Mutating a minibinder against an AraC transcriptional regulator

The target is an AraC transcriptional regulator from Actinomycetes, possibly a single domain of it.

Target sequence: MPCYALDRLDDPALDVAGLAGAARLSRRTFDRRFRETTGCSPLQWLLHQRVLHAQHVLSTTDLDIDAVARAGGFTDGVTMRPHFRRIVGVPPQSYRATFRTT

Starting binder sequence: MFEEFFKRFAAFLSAESAEEDKNLAEEDIEFLEEMLSELKEAIEEAGGEDTPEGRFYKNQYEQMKKIYEIFKEVLEEIEN

Computed backbone of the complex, before any changes:
């Protein structure tokens, strides 16, 4: 999945020239280094890590899907499910069933 | 520890000023140092890097270490 090119969400030429100077310098550098190191924006990386942590909790506990989602930082299983399916490749309940077949 | 880190990192990404960015980054660095130490202990408790649980913790350790180093680099640049 490609990381989106950064849109001008907060057009700096118009609204934030004074505020953006210092904050953008450090945040822009952080975002650049982050993308160079990880291949994704910080927000995309965070979403990916939330899913991976939920996947681990799902495979190592008997917590229900809503509790698993909350452990991964999601509001509930409904919110987590599309991200989990996209990143892991199967829905959370299907993933758990696969782990129980030893 | 992961849930708390995810909350702290989200707060850092939402910061609106350079001073807030610096303060939150410093807190994330301190939290990450503790987290990296705990992850190393978790690898050993799981039986090393070659067990399934140890490999999970090893992978998390490597990811968090990368983030930790980025935070440190950015803070060094701010101090210039």
């Amino acid at each position: 999945m490609p990381c989106y090119a950064l849109d001008r969400l907060d057009d700096p030429a118009l609204d934030v020239a004074g505020l953006a100077g210092a904050a953008r310098l450090s945040r822009r550098t952080f975002d650049r280094r982050f993308r160079e190191t990880t291949g994704c924006s910080p927000l995309q990386w965070l979403l990916h890590q939330r899913v991976l942590h939920a996947q681990h909790v799902l495979s190592t506990t008997d917590l229900d899907i809503d509790a698993v989602a909350r452990a991964g930082g999601f509001t509930d299983g409904v919110t987590m499910r599309p991200h989990f399916r996209r990143i892991v490749g199967v829905p959370p309940q299907s993933y758990r069933a696969t782990f129980r077949t030893t | 520890m992961f849930e708390e880190f995810f909350k702290r990192f989200a707060a850092f990404l939402s910061a609106e000023s350079a001073e807030e960015d610096k303060n939150l980054a410093e807190e994330d660095i301190e939290f990450l140092e503790e987290m990296l130490s705990e992850l190393k202990e978790a690898i050993e408790e799981a039986g090393g890097e070659d067990t399934p649980e140890g490999r999970f913790y090893k992978n998390q350790y490597e990811q968090m270490k990368k983030i930790y180093e980025i935070f440190k680099e950015v803070l060094e640049e701010i101090e210039n």

Every structure and every effect on binding described here is a computed prediction, not a measurement.

1. With the starting binder as the baseline, are F2→Y, S17→Y and E73→Y together expected to increase affinity for the target? No; a large decrease is expected. In the baseline, binder F2 in helix 1 rests on target H53, the loop residue S17 has no steady partner, and E73 in helix 3 forms a salt bridge with target R33. The variant cannot be placed reliably, so no one tyrosine can be blamed.

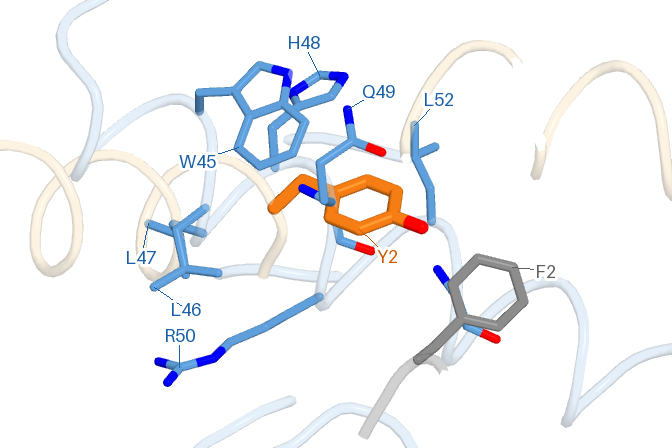
F2→Y, overlaid on the baseline pose near target Q49, R50 and H53, with the old side chain gray, the new one orange and target residues blue. Throughout, dashed lines are the polar contacts of just the one model drawn; some don't hold up in repeat predictions, and the text doesn't count them.

2. True or false: E3→D, F12→M and I70→P would boost predicted affinity. False; it falls sharply, and no dependable pose remains. Binder E3 only grazes the target, but F12 lies against target R27 and F30, and I70 against F30, R33, F34 and T37. Proline tends to break a helix, making it a plausible culprit in helix 3, though this round does not separate the mutations.

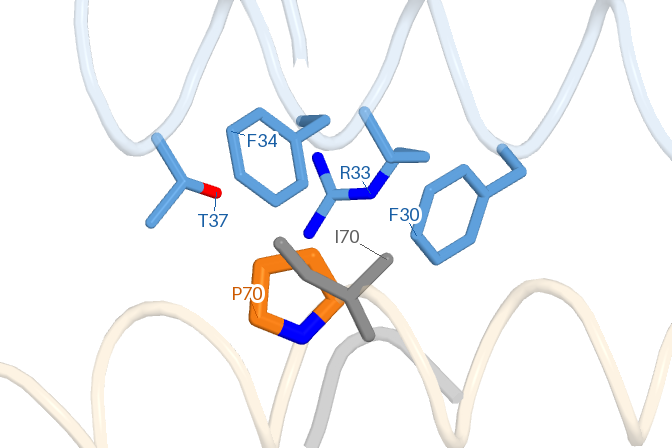
I70→P, overlaid on the baseline pose beside target F30, R33, F34 and T37.

3. Does I70→V alone leave predicted affinity intact? No, it drops. Valine keeps isoleucine's branched, nonpolar character and lacks just one methyl group, yet the binder's placement becomes uncertain. The patch around target F30 and F34 probably needs the full reach of isoleucine.

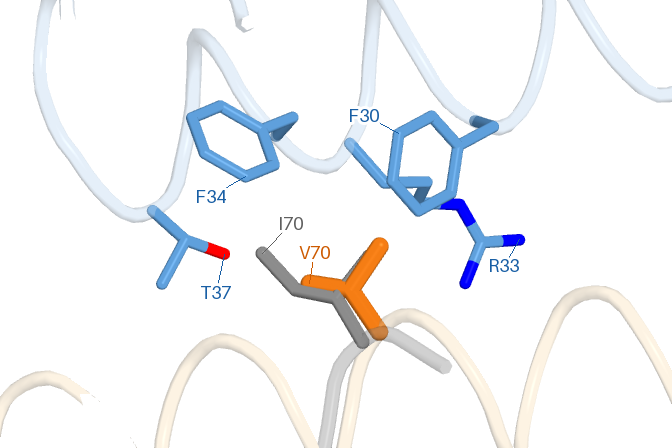
I70→V beside target F30, R33, F34 and T37.

4. Is I67→V expected to increase affinity? Yes, an increase is expected, and the variant becomes the baseline. Both side chains, one turn from I70 in helix 3, pack against target F34 and W45, and binder Q60 now gains a hydrogen bond to target Q49. The smaller residue may let the helix settle better against these rings. The same substitution can thus have opposite effects at neighboring sites.

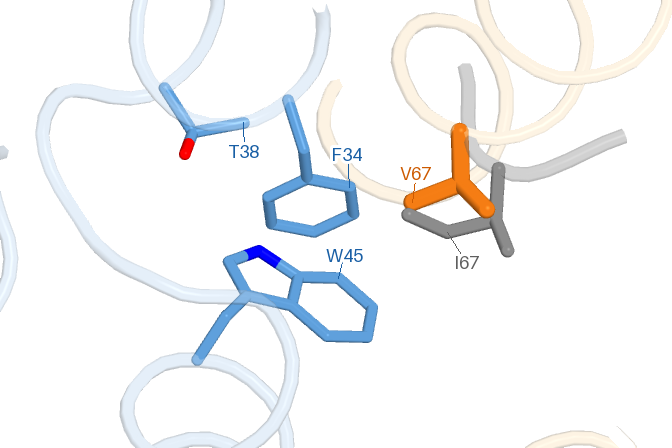
I67→V with target F34, T38 and W45.

5. True or false: A25→M would boost predicted affinity. True, it goes up, and M25 joins the baseline. The alanine in helix 2 has no steady target contact, while methionine just reaches target F30. Binder D21 also comes to rest on target S26, and L13 loses a backbone hydrogen bond to target R27. So light a touch hardly explains the gain; the long, flexible side chain may also support the binder's own packing.

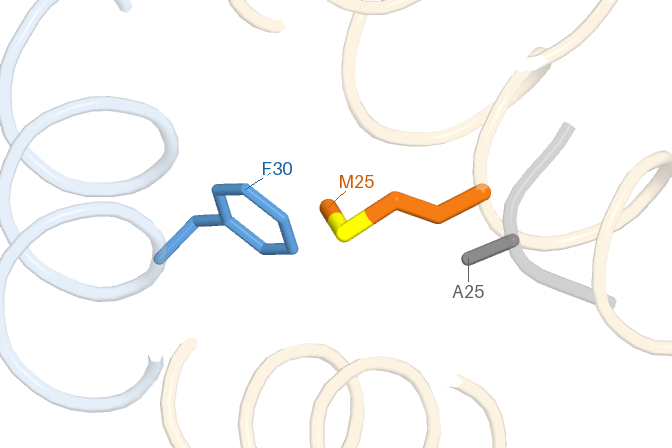
A25→M near target F30.

6. Do F2→L, F9→E and Q63→D leave predicted affinity intact? No, it drops steeply, with no trustworthy pose. In the baseline, binder F2 meets target H53, Q63 hydrogen-bonds to target W45, and F9 sits among target F30, F34, P42, W45 and L46. Burying a charge in that oily pocket is probably costly, but the other mutations may contribute.

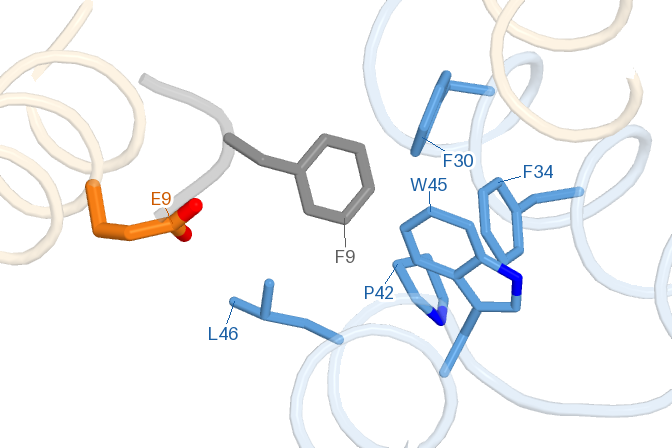
F9→E, overlaid on the baseline pose among target F30, F34, P42, W45 and L46.

7. Are M25→L, Q63→E and I78→L expected to increase affinity? No; a large decrease is expected. Binder E63 keeps the hydrogen bond to target W45, and L78, at the end of helix 3, still packs on target S26. L25, however, loses methionine's touch on target F30, and binder D21 lets go of S26. The shorter, branched leucine at 25 is a suspect, though it is not tested alone.

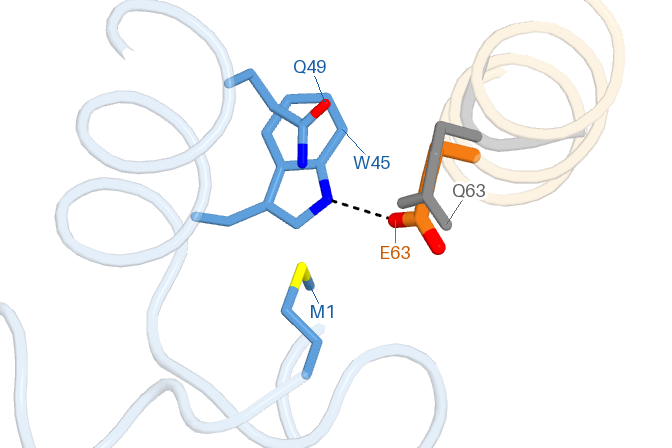
Q63→E with target W45 and Q49.

8. True or false: A18→E, E53→S and Q63→E would boost predicted affinity. True, it rises, and all three enter the baseline. Binder A18 in helix 2 simply rests on target A23, whereas E18 hydrogen-bonds to S26 and to the backbone of target L25 and S26. Binder A15 also gains a backbone hydrogen bond to target R24.

In helix 3, S53 only brushes target H56, where E53 used to pack, and E63 keeps the bond to target W45. A carboxylate suits the polar groups near target S26, making E18 an attractive explanation, but the credit belongs to the set. Q63→E has now appeared in both a loss and a gain.

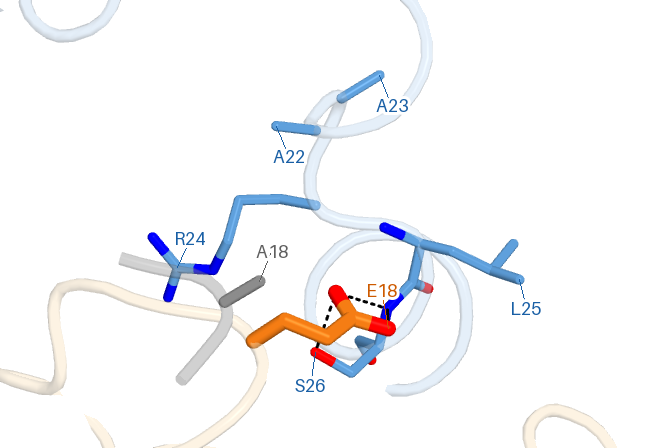
A18→E beside target A23, R24, L25 and S26.

9. Do F9→I, E18→W and D21→Y leave predicted affinity intact? No, it drops. Binder I9 reaches only L46 in the target pocket that phenylalanine filled. W18 exchanges glutamate's hydrogen bonds for packing on target A22 and A23. Y21 still bonds to target S26 but lacks aspartate's salt bridges to R24 and R27. Both the emptier pocket and the missing charges could contribute.

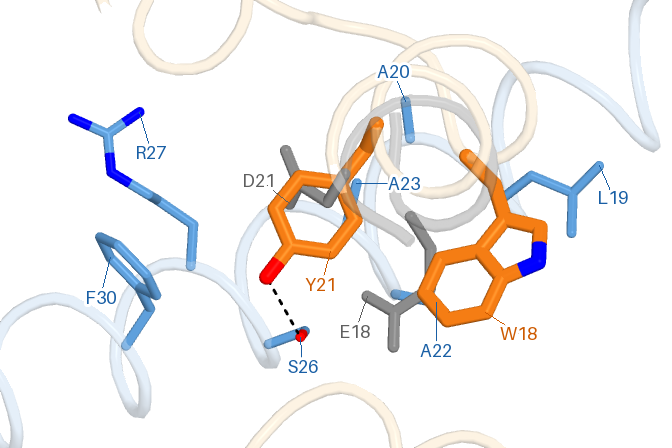
D21→Y and E18→W near target A22, A23, S26 and R27.

10. Is F12→Y expected to increase affinity? No; a large decrease is expected, and the pose becomes unreliable. Binder F12 packs against target R27 and F30 and makes a backbone hydrogen bond to R27. Tyrosine adds only a hydroxyl, which suggests that the site has little room, or no polar partner, at the ring's tip.

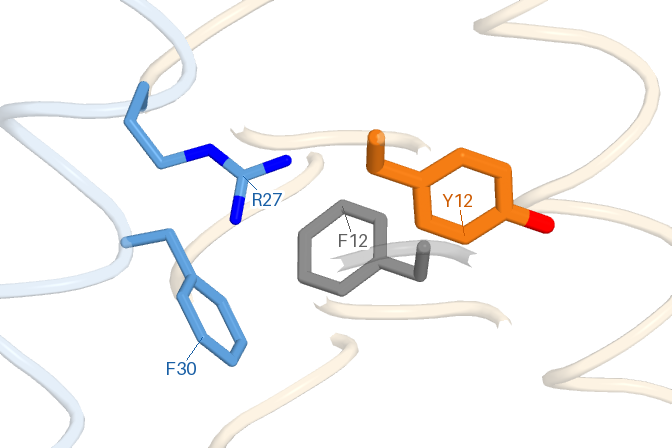
F12→Y, overlaid on the baseline pose beside target R27 and F30.

11. True or false: D21→M would boost predicted affinity. False; it goes down. Methionine packs against target S26 and R27, but gives up aspartate's hydrogen bonds and its salt bridges to target R24 and R27. Together with round 9, this suggests that a negative charge serves these arginines better than added bulk does.

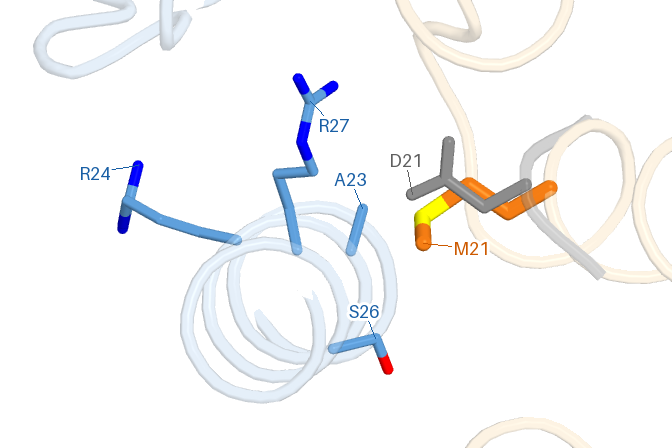
D21→M with target R24, S26 and R27.

12. Do A10→N, V74→K and E77→D leave predicted affinity intact? No, it falls a long way, and the binder has no convincing placement. In the baseline, binder A10 grazes target L46, V74 nestles against target T29, F30 and R33, and E77 forms salt bridges with target R32 and R33. Lysine would bring positive charge near those arginines and aspartate might fall short of them, but neither effect is isolated.

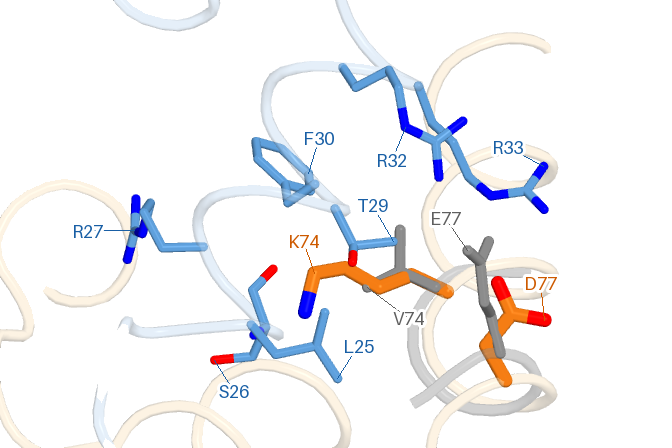
V74→K and E77→D, overlaid on the baseline pose near target T29, F30, R32 and R33.

13. Is I78→A expected to increase affinity? No; essentially no change is expected, and the baseline keeps I78. Isoleucine covers target L25, S26 and T29, while alanine scarcely reaches S26. Binder M25 and V74 now pack on S26 as D21 withdraws from it. These neighbors may compensate, leaving bulk at this end of the helix dispensable.

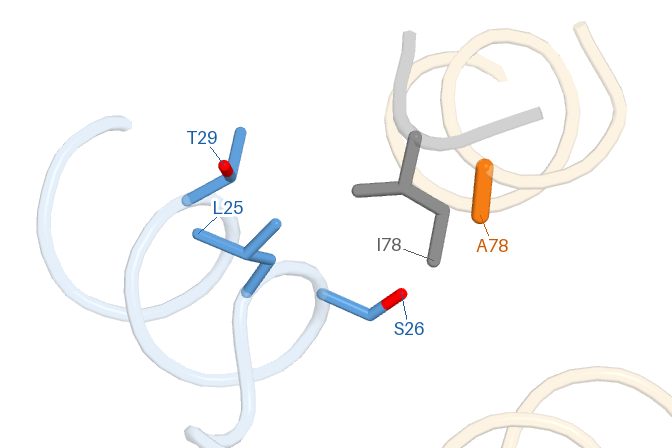
I78→A with target L25, S26 and T29.

14. True or false: V67→W would boost predicted affinity. False; it falls sharply. Tryptophan keeps valine's contacts with target F34 and W45 and extends to F30 and P42, but binder F9 loses its hold on F30 and F34. The large ring appears to compete with F9 for the pocket. This agrees with round 4, where the smaller side chain is also favored.

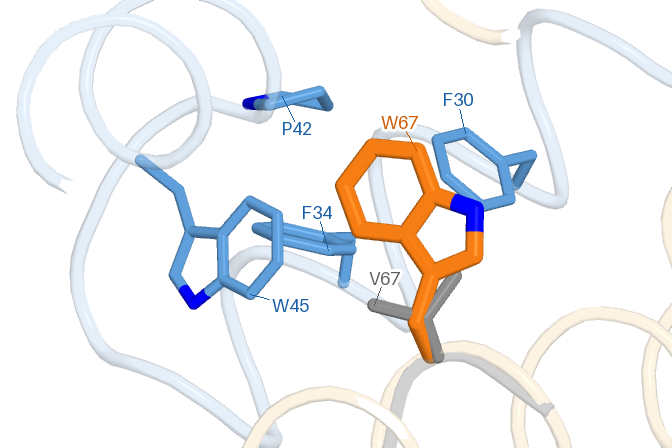
V67→W among target F30, F34, P42 and W45.

15. Does F6→Y leave predicted affinity intact? No, it drops. In helix 1, tyrosine retains phenylalanine's packing on target L46, Q49, R50, H53 and G72, and adds G73 and hydrogen bonds involving Q49 and R50. Farther away, binder E18 loses contacts with target S26, and D21 loses its salt bridge to target R24. Accommodating the hydroxyl may shift the binder at the expense of helix 2.

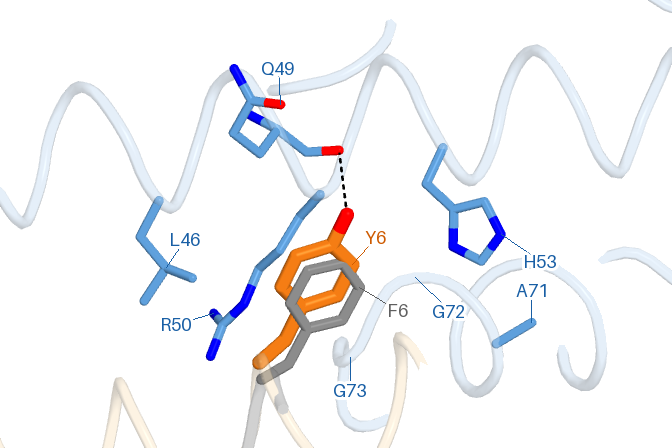
F6→Y among target L46, Q49, R50, H53 and G72.

16. Is M25→Q expected to increase affinity? No; a large decrease is expected. Glutamine loses methionine's light contacts with target S26 and F30, and the hydrogen bonds from binder A15 and E18 to target R24 and the L25–S26 backbone disappear too. Methionine may help position this part of the binder through both its reach and its nonpolar character, a combination that alanine, leucine and glutamine lack.

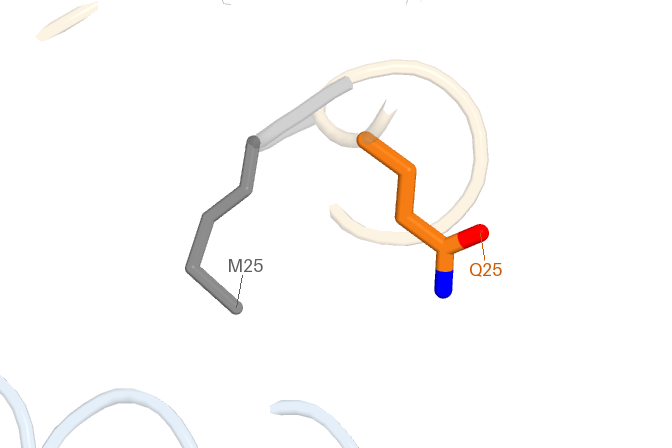
M25→Q, with the baseline binder overlaid on the new pose and no target residue near enough to draw.

17. True or false: F12→W would boost predicted affinity. False; it goes down steeply. Tryptophan still packs on target R27 and F30, but the backbone hydrogen bond from this position to R27 is gone, and binder E18 and D21 no longer pack on target S26. As with tyrosine, a ring larger than phenylalanine's seems to fit poorly.

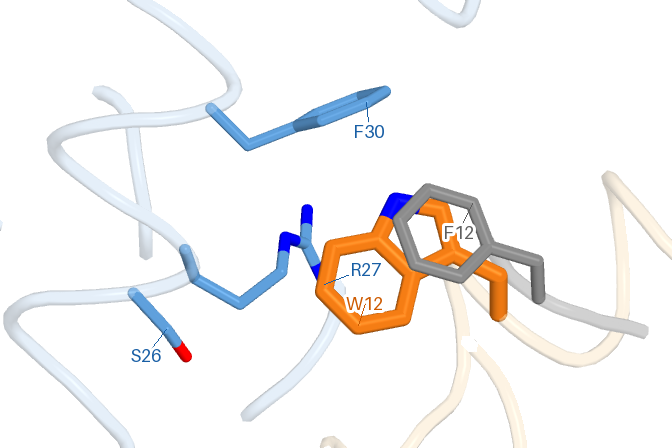
F12→W with target S26, R27 and F30.

18. Does E73→W leave predicted affinity intact? Yes, it is about the same, and the baseline keeps E73. Tryptophan gives up the salt bridge to target R33 but lies against R33 and T29, while binder D21 loses its contacts with target S26. An aromatic face can pair well with arginine, so the new packing may offset the lost charge.

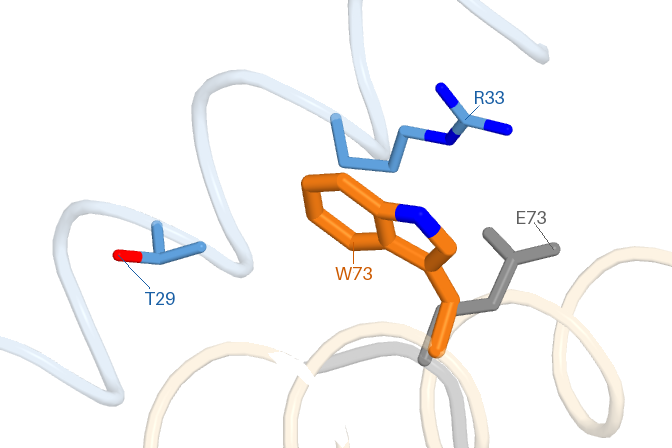
E73→W beside target T29 and R33.

The best design overall is the baseline from round 8, carrying A18→E, A25→M, E53→S, Q63→E and I67→V. Its interface is modelled with confidence, and it is predicted to bind far better than the starting design.

Final binder sequence: MFEEFFKRFAAFLSAESEEEDKNLMEEDIEFLEEMLSELKEAIEEAGGEDTPSGRFYKNQYEEMKKVYEIFKEVLEEIEN

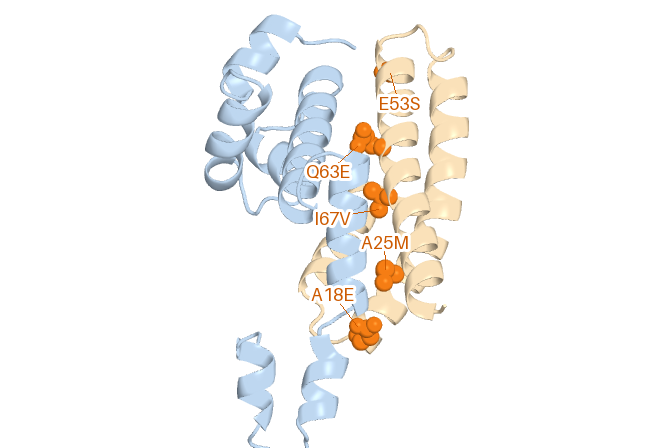
The final complex, with the target pale blue, the binder pale orange and the side chains that differ from the start as orange spheres.

Against this target, the predictions favor a closely fitted nonpolar core over target F30, F34, W45 and L46. Binder F6, F9, F12, V67 and I70 carry it, with V74 alongside. Phenylalanine is preferred at 6 and 12, and F9 fills the central pocket, although its replacements are tested only with other mutations. Position 67 does best with a small valine, position 70 with the longer isoleucine, and position 25, just behind the interface, with methionine.

Around that core, the predictions favor acidic side chains facing the target's arginines and polar groups. The clearest case is binder D21, between target R24 and R27. E18 at target S26, E63 at W45 and E77 at R32 and R33 fit the pattern without being tested alone. Positions 73 and 78 are more forgiving, accepting tryptophan and alanine respectively.

The predictions argue against enlarging the rings at 6 or 12, crowding F9 from position 67, shortening I70, making position 25 polar or removing the charge at 21. More tentatively, they also discourage charges in the core and proline in helix 3. A new contact is worth little if it displaces the ones already holding the binder in place.